Researcher: The target is a probable bacterial Fe(2+)-trafficking protein, and the binder is a nanobody, numbered sequentially along its chain.

Target sequence: MTEQSQDRIVFCQKFQKKLPGLTQPPLPGELGMRIFEHISYQAWQEWRTEQTKIINELKLKVFEKSAQDTLQQHLQKFLFENAKTIFDDKANS

Starting nanobody: EVQLVESGGGLVQAGESLRLSCAASGSSAPINEWGWYRQPPGKQREGVAAISSYGSTWYAESVKGRFAISKANAKNTVYLQMNSLRPEDTAVYYCKVLIEGDFYWGQGTQVTVSS

A model of the two together, with the target as the first chain:
């Protein structure tokens, strides 16, 4: 099934550890490939729960472009806000 | 084990250009981000430029417009094109990579810019 992979391990950027990944990209395009390569099944399932909460709390009409843009902004923050960057470890000190 | 091999440093006159290279080997996982740091004489190491696997770039203000970072994915190599060099760019330049939440450093290559 497309939702689970017990054999595929990714380094999950949300949880910063190796966890079971997805069996296929959950979205089309570069973002879908980024999620497939770097986000665990668990993190993706937590996003789906969070997405429902955001839709309900903000009363989003998901067919509208503004709502879709809002959801994508929340998705990127939710999944990738803990991702490290090359400068995160303060290596300059 | 990840190994980084830097090259391209040297002695140049102010206003000239150099191109640094950093080739990575030994990683079974994709490189998430490449970075260049430098350590001027008697000063702390500072970030210079970075490029993500998606191609997004960042530059320190002191080098913006003069330096350009790029990568060649097929060669697992990052480059730093350094134009309009100034004596204050004199430093040991280090390559750094991020792989699966861990950072790896090169040994450094000396760049000396004479007036």
């Amino acid at each position: 099934m497309t939702e689970q992979s017990q054999d595929r391990i990714v380094f999950c950027q949300k949880f910063q550890k190796k966890l079971p990944g997805l069996t296929q990209p959950p979205l089309p395009g570069e973002l879908g490939m980024r999620i497939f390569e770097h986000i665990s099944y668990q993190a993706w399932q937590e996003w789906r729960t969070e997405q429902t909460k955001i839709i309900n709390e903000l009363k989003l009409k998901v067919f509208e472009k503004s709502a879709q843009d809002t959801l994508q902004q929340h998705l990127q923050k939710f999944l990738f806000e803990n991702a490290k960057t090359i400068f995160d470890d303060k290596a300059n000190s | 084990e990840v190994q980084l091999v830097e090259s391209g440093g040297g002695l140049v006159q102010a206003g000239e250009s150099l191109r640094l290279s950093c080739a990575a080997s030994g990683s079974s996982a994709p490189i998430n981000e490449w970075g260049w740091y430098r350590q001027p004489p008697g000063k702390q190491r500072e970030g210079v430029a970075a490029i993500s696997s998606y191609g997004s770039t960042w530059y320190a203000e002191s080098v913006k417009g003069r330096f350009a970072i790029s990568k060649a994915n097929a060669k697992n190599t990052v480059y730093l094109q350094m134009n309009s060099l100034r004596p204050e760019d004199t430093a040991v330049y280090y390559c750094k990579v991020l792989i699966e939440g861990d950072f790896y450093w090169g040994q450094g290559t000396q760049v000396t810019v004479s007036s």

Where does it sit?

Modeller: Mainly on the target's Lys84 to Phe87 loop, reaching Phe11, Lys18 and the helical Arg34 and Asp89. Every structure and binding outcome here is computed, not measured. Each trial modifies the parent, the best design so far; replaced residues are the nanobody's, and their partners the target's.

Researcher: Take Y54E/L98D/E100F first. Tyr54 in CDR2 rests on Arg34. In CDR3, Leu98 lies against Lys84 and Thr85, and Glu100 meets Phe11 and forms a salt bridge with Lys18.

Modeller: It comes out behind in the prediction, with no reliable pose. Losing the salt bridge or leucine's packing could be responsible.

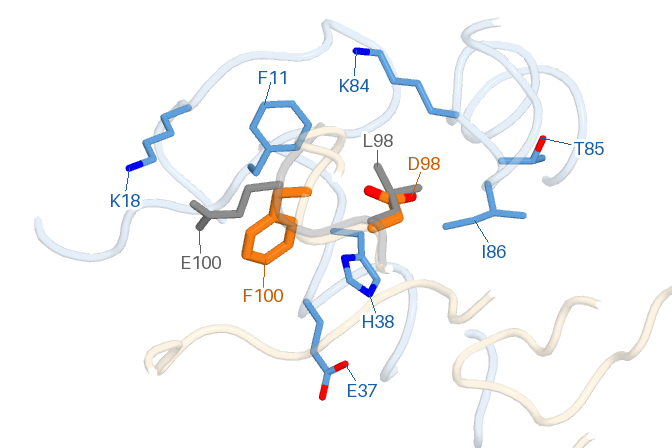
L98D/E100F overlaid on the parent's pose near Phe11, Lys18 and Lys84, with old side chains gray, new ones orange and target residues blue. These views use one predicted model apiece and draw its polar contacts as dashes; the description keeps to bonds found in a majority of the models.

Researcher: What about G35N? Gly35 in CDR1 only grazes Ile86.

Modeller: The modelled interaction gets weaker, and the placement is uncertain. There may be little room for a side chain here.

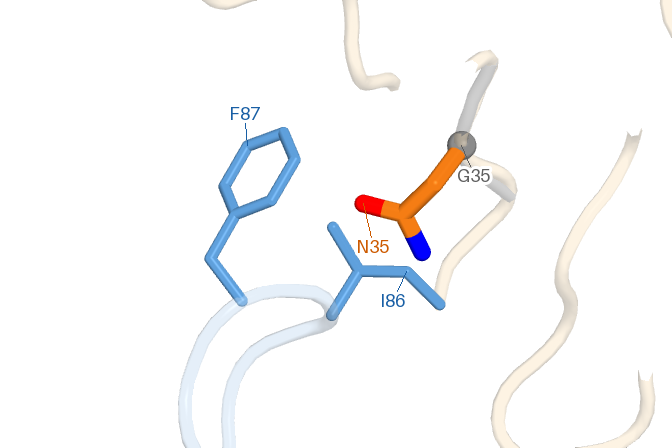
G35N on the parent's pose, beside Ile86 and Phe87.

Researcher: And N32T/E33Q/F103H? Asn32 brushes Gln13 and His38. Glu33 lies against Thr85 and Ile86, hydrogen-bonding to the latter's backbone. Phe103 in CDR3 covers Lys84 to Ile86 and Asp89.

Modeller: This falls behind in the prediction, without a dependable pose. Smaller, more polar histidine may cover the loop less well, though any of the three could matter.

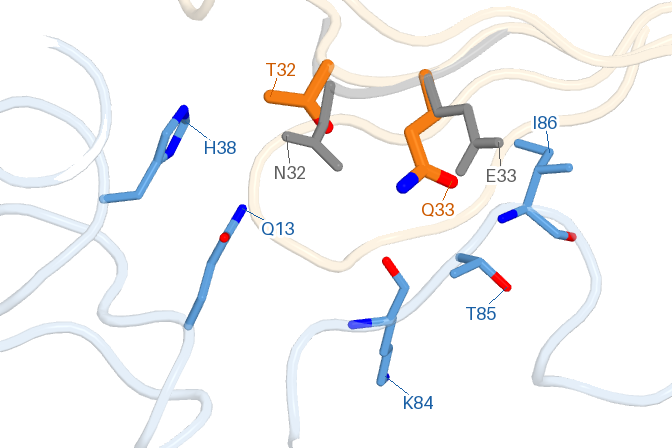
N32T/E33Q on the parent's pose, near Gln13, His38 and Ile86.

Researcher: What does L98Y do to the spot against Lys84 and Thr85?

Modeller: The modelled interaction weakens, and no pose is convincing. A rigid ring may fit worse than leucine's branched chain.

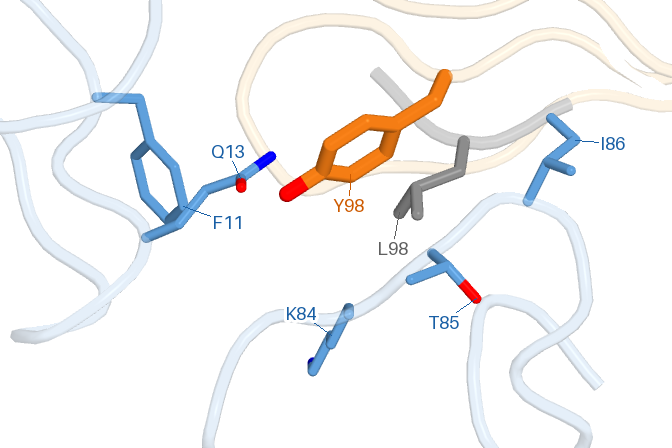
L98Y near Lys84 and Thr85.

Researcher: Next is E33P/L98T/G101I. Glu33 and Leu98 touch the loop, and Gly101 in CDR3 hydrogen-bonds to Lys84 through its backbone.

Modeller: It comes out behind in the prediction, its position unresolved. Proline cannot supply glutamate's hydrogen bond, and isoleucine may strain a backbone that suits glycine.

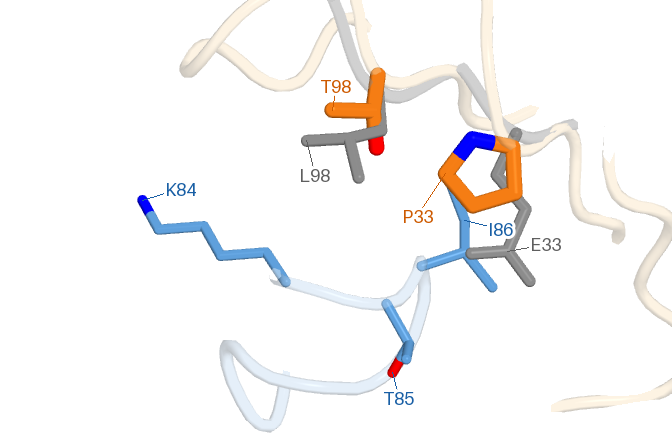
E33P/L98T on the parent's pose, beside Lys84 to Ile86.

Researcher: How about P30I/W34M/Y54H? In CDR1, Pro30 has no lasting contact and Trp34 grazes Ile86; Tyr54 rests on Arg34.

Modeller: The modelled interaction gets stronger, so this becomes the parent. Ile30 packs against the target's Glu37 and His38, while Met34 still only grazes Ile86. His54 keeps Arg34 and hydrogen-bonds to Glu37, and the nanobody's Ser53 bonds to His38. This added grip on the helix plausibly outweighs lost contacts, including the salt bridge from the nanobody's Lys96 to Asp89, but no single replacement can be credited.

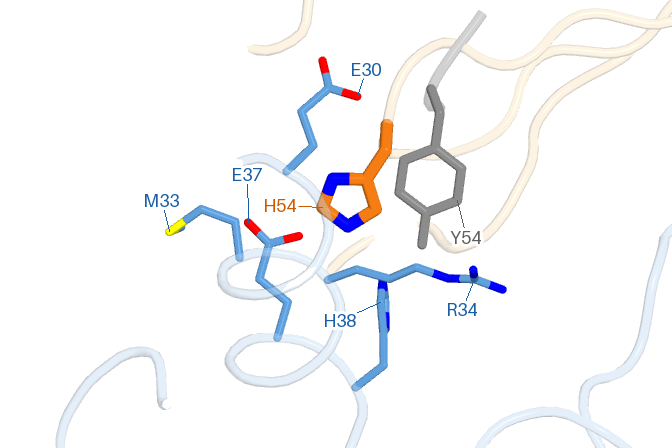
Y54H near the target's Arg34, Glu37 and His38.

Researcher: Then N32P/L98F/F103Y? Asn32 brushes Gln13 and His38, Leu98 touches Lys84, and Phe103 covers Lys84 to Ile86.

Modeller: The prediction puts it far behind, with no trustworthy pose. Another ring at 98 may fit poorly, and proline could distort CDR1.

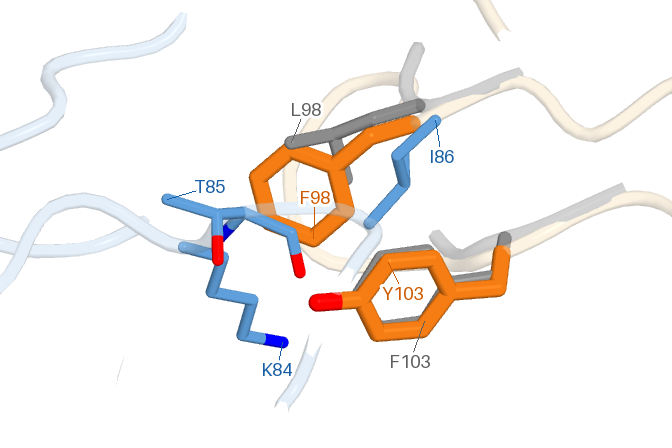
L98F/F103Y on the parent's pose, beside Lys84 to Ile86.

Researcher: What of E33H/E100S/F103I? Glu33 bonds to Ile86, Glu100 meets Phe11 and Lys18, and Phe103 covers the loop.

Modeller: The modelled interaction gets much weaker, leaving the pose in doubt. Removing two carboxylates and an aromatic ring probably disturbs several contacts together.

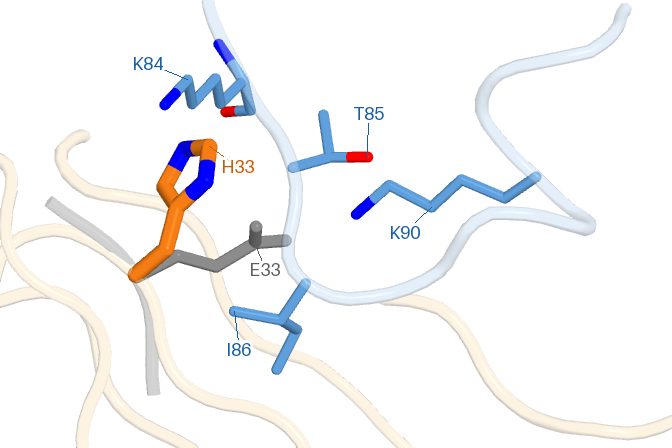
E33H on the parent's pose, near Thr85 and Ile86.

Researcher: And N32D, where asparagine just skims Gln13 and His38?

Modeller: It comes out ahead in the prediction and is carried forward. Asp32 hydrogen-bonds to Gln13, and the nanobody's Glu33 gains a bond to Thr85. Aspartate keeps asparagine's size but is a stronger acceptor, which likely suits these polar neighbours.

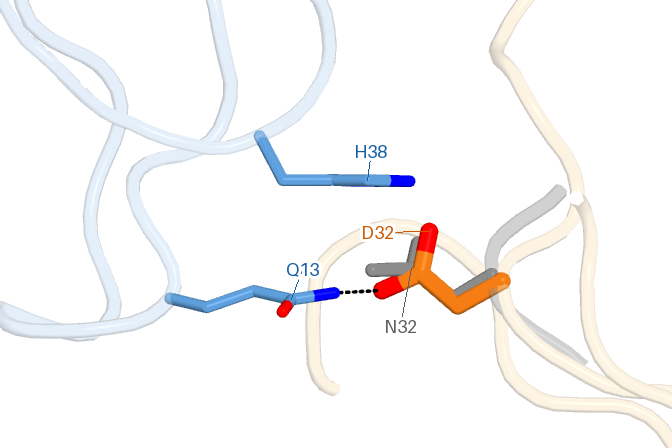
N32D beside Gln13 and His38.

Researcher: Consider G35E/A50L/S53N. Gly35 grazes Ile86; in CDR2, Ala50 sits against Ile86 and Phe87, and Ser53 bonds to His38.

Modeller: It lands far behind in the prediction, with no settled pose. All three small residues grow, so crowding is plausible.

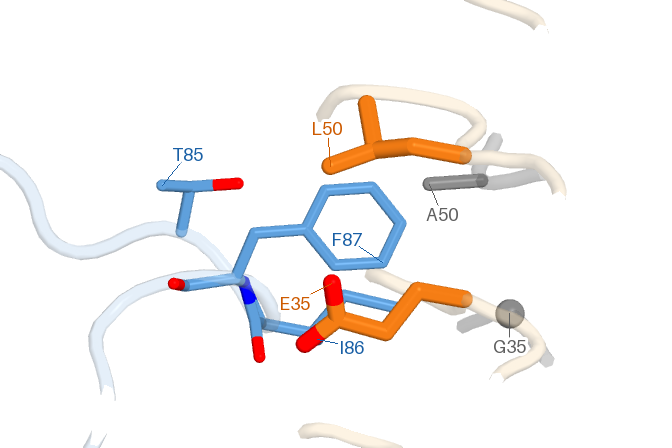
G35E/A50L on the parent's pose, near Ile86 and Phe87.

Researcher: What about A29M/W58V/Y59Q? Trp58 in CDR2 leans on Phe87, while Ala29 in CDR1 and Tyr59 in CDR2 have no regular partner.

Modeller: The modelled interaction strengthens, making this the parent. Val58 still meets Phe87, and Met29 and Gln59 make no lasting contact. The nanobody's Ile30 leaves Glu37 for the strand residues Ile9, Val10 and Lys18. Its Asp32 trades Gln13 for His38, and its Glu33 loses the Thr85 bond. Better hydrophobic packing may explain the gain, but the contacts don't reveal which replacement causes the shift.

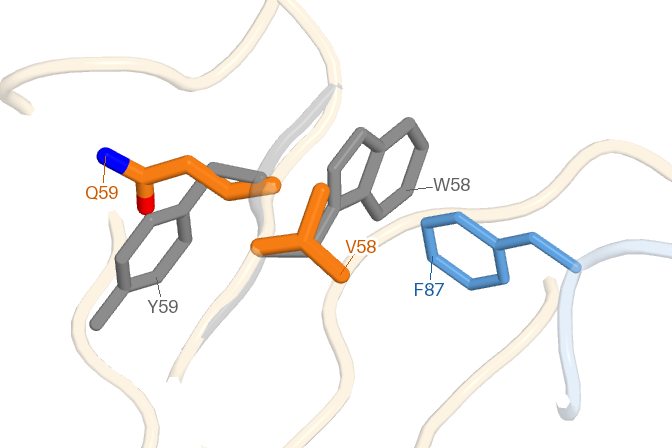
W58V beside Phe87, with the old binder overlaid on the new pose.

Researcher: Next, G35Y/A50T/K96I. Gly35 grazes Ile86 and Ala50 touches Phe87. Lys96 in CDR3 bonds to Ile86's backbone and again pairs with Asp89.

Modeller: This comes out far behind in the prediction, with no credible pose. Isoleucine can make neither of lysine's polar interactions, and tyrosine may crowd the loop.

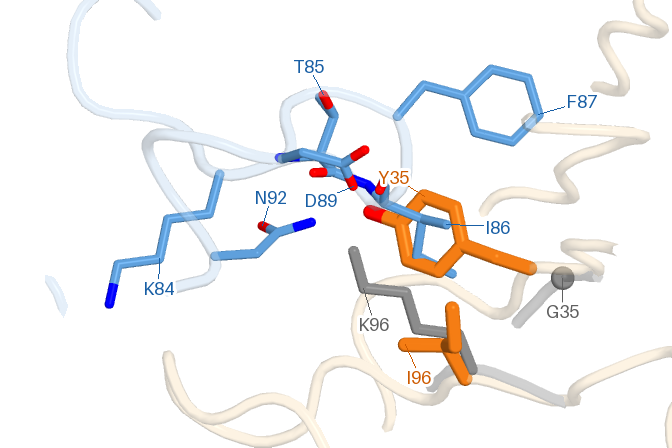
G35Y/K96I on the parent's pose, near Ile86 and Asp89.

Researcher: And E33D/K96L/E100M? Glu33 and Lys96 both bond to Ile86's backbone, and Glu100 lies against Phe11 and Lys18.

Modeller: The modelled interaction is much weaker and the pose unreliable. Aspartate may fall short of that backbone, while leucine's side chain cannot hydrogen-bond at all.

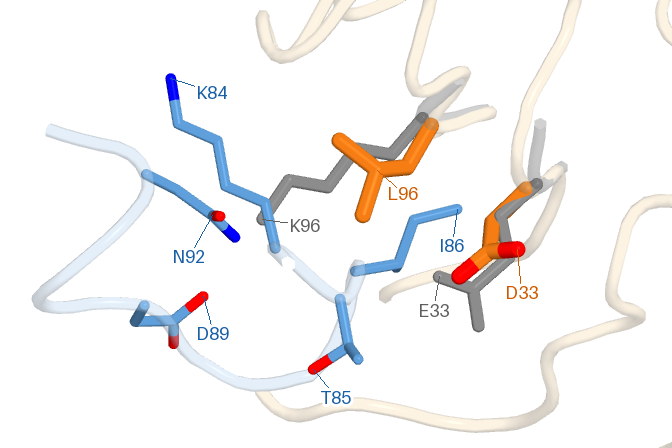
E33D/K96L on the parent's pose, near Ile86 and Asp89.

Researcher: What does E33F do? Glu33 both packs against Ile86 and bonds to its backbone.

Modeller: By itself it puts the design far behind in the prediction, with no clear placement. The ring offers packing but no hydrogen bond, which suggests that the bond matters or the ring is too bulky.

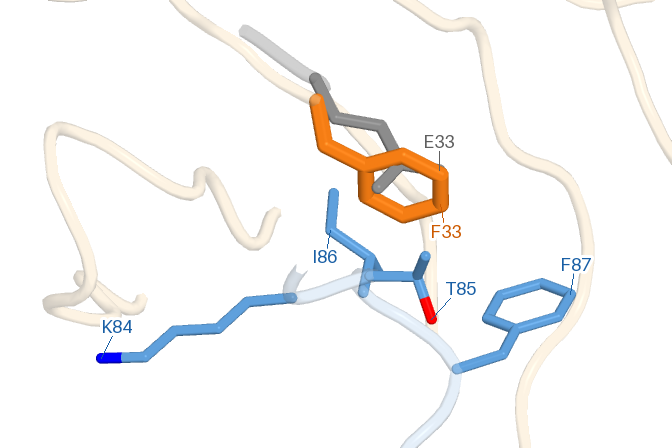
E33F on the parent's pose, beside Thr85 and Ile86.

Researcher: How about I30P? Ile30 lies against Ile9, Val10, Phe11 and Lys18.

Modeller: The modelled interaction gets much weaker. Pro30 holds no lasting contact. The nanobody's Glu100 stops packing against Lys18, and its His54 against His38, despite a new bond to Glu37. Isoleucine's hydrophobic reach to the strands therefore seems important in this parent.

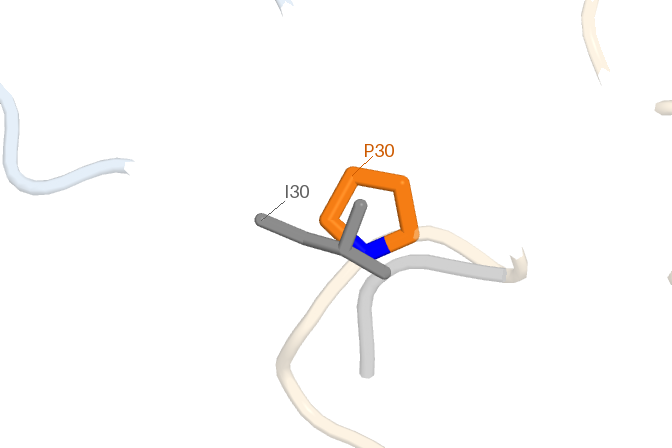
I30P, with the old binder overlaid on the new pose.

Researcher: Then L98D/G101L/F103Y? Leu98 and Gly101's backbone meet Lys84, and Phe103 covers Lys84 to Ile86 and Asn92.

Modeller: It trails far behind in the prediction, without a firm pose. Aspartate might be expected to suit Lys84, but packing and glycine's flexibility may count for more.

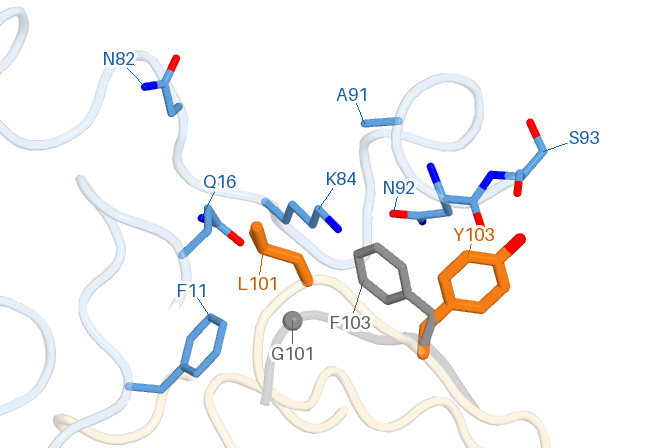
G101L/F103Y on the parent's pose, near Lys84 and Asn92.

Researcher: What of D32L/M34F/H54Q? Asp32 bonds to His38 and Met34 grazes Ile86. His54 lies along the target's Glu30, Met33, Arg34, Glu37 and His38, bonding to Glu30 and His38.

Modeller: The modelled interaction gets weaker. Leu32 rests on Phe11, Phe34 only grazes Ile86, and Gln54 just bonds to the backbone of the target's Met33. The nanobody's Ile30 also loses Ile9, and its Tyr37 stops packing against Ile86. The thinner hold on the helix is a likely cause.

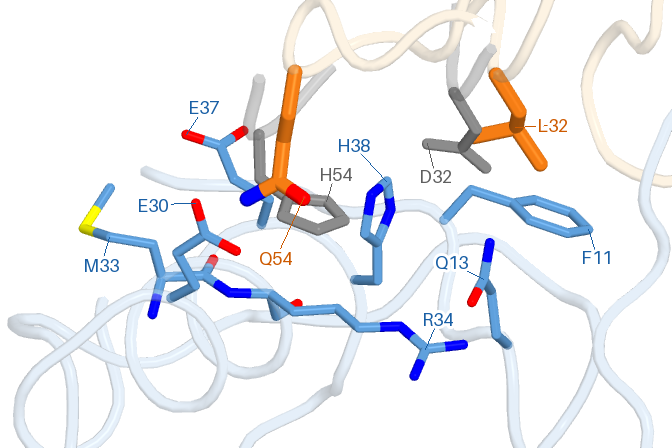
D32L/H54Q near the target's Phe11, Met33 and His38.

Researcher: And D32Q, at the aspartate that packs against and bonds to His38?

Modeller: It comes out behind in the prediction. Gln32 lies against Phe11 instead, and the nanobody's His54 also lets go of His38. A short, charged acceptor seems to support this polar cluster better than a longer, neutral one.

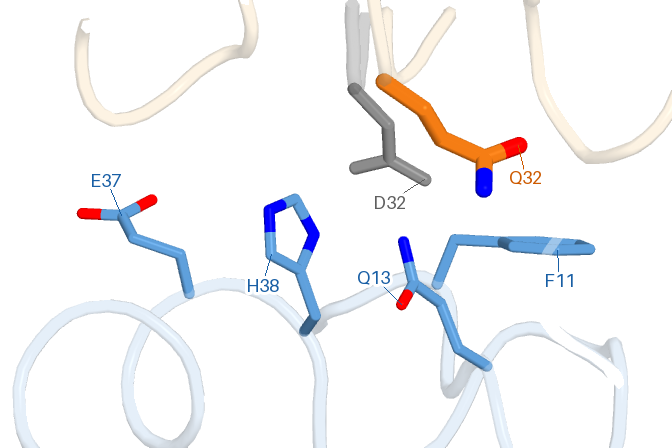
D32Q near Phe11 and His38.

Researcher: What about E33L/A50F/E100D? Glu33 bonds to Ile86, Ala50 touches Phe87, and Glu100 meets Phe11 and Lys18.

Modeller: The modelled interaction is far weaker, with no believable pose. The lost hydrogen bond, added bulk at 50 and shorter reach at 100 could each contribute.

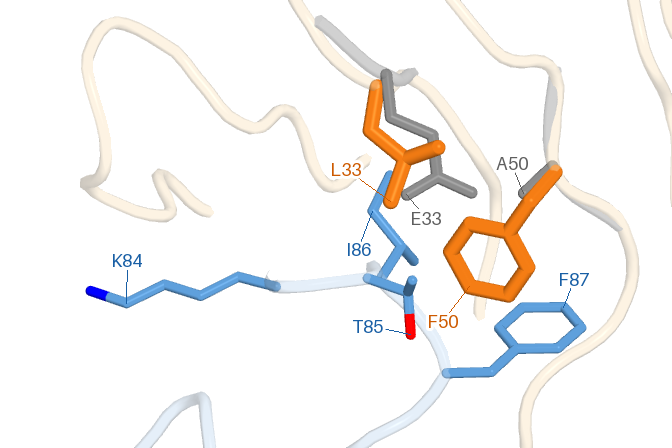
E33L/A50F on the parent's pose, beside Ile86 and Phe87.

Researcher: Which design is best overall?

Modeller: The one carrying A29M/P30I/N32D/W34M/Y54H/W58V/Y59Q. It comes out far ahead of the start in the prediction, with moderate confidence in its interface.

Final nanobody: EVQLVESGGGLVQAGESLRLSCAASGSSMIIDEMGWYRQPPGKQREGVAAISSHGSTVQAESVKGRFAISKANAKNTVYLQMNSLRPEDTAVYYCKVLIEGDFYWGQGTQVTVSS

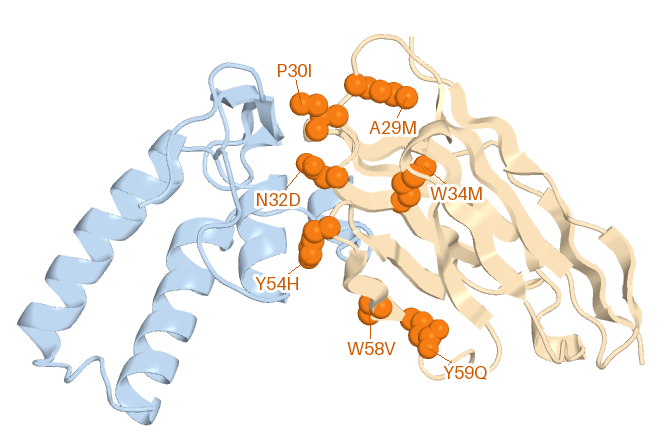
The final complex, with the target pale blue, the binder pale orange and side chains that differ from the start as orange spheres.

Researcher: So what does this target want from a binder?

Modeller: The predictions favor holding the target's loop through hydrogen bonds to Ile86's backbone from the nanobody's Glu33, Lys96 and framework Tyr37, with the latter two also engaging Asp89. Leu98, Gly101 and Phe103 flank Lys84, while small Ala50 and Val58 meet Phe87.

Beyond the loop, they favor hydrophobic Ile30 and long Glu100 against the target's strands, and polar Asp32, Ser53 and His54 around its His38. Single replacements support the choices at 30, 32, 33, 35 and 98; the rest depend on contacts and combined changes. They argue against proline at 30, longer neutral residues at 32, rings at 33 or 98, and enlarging Gly35.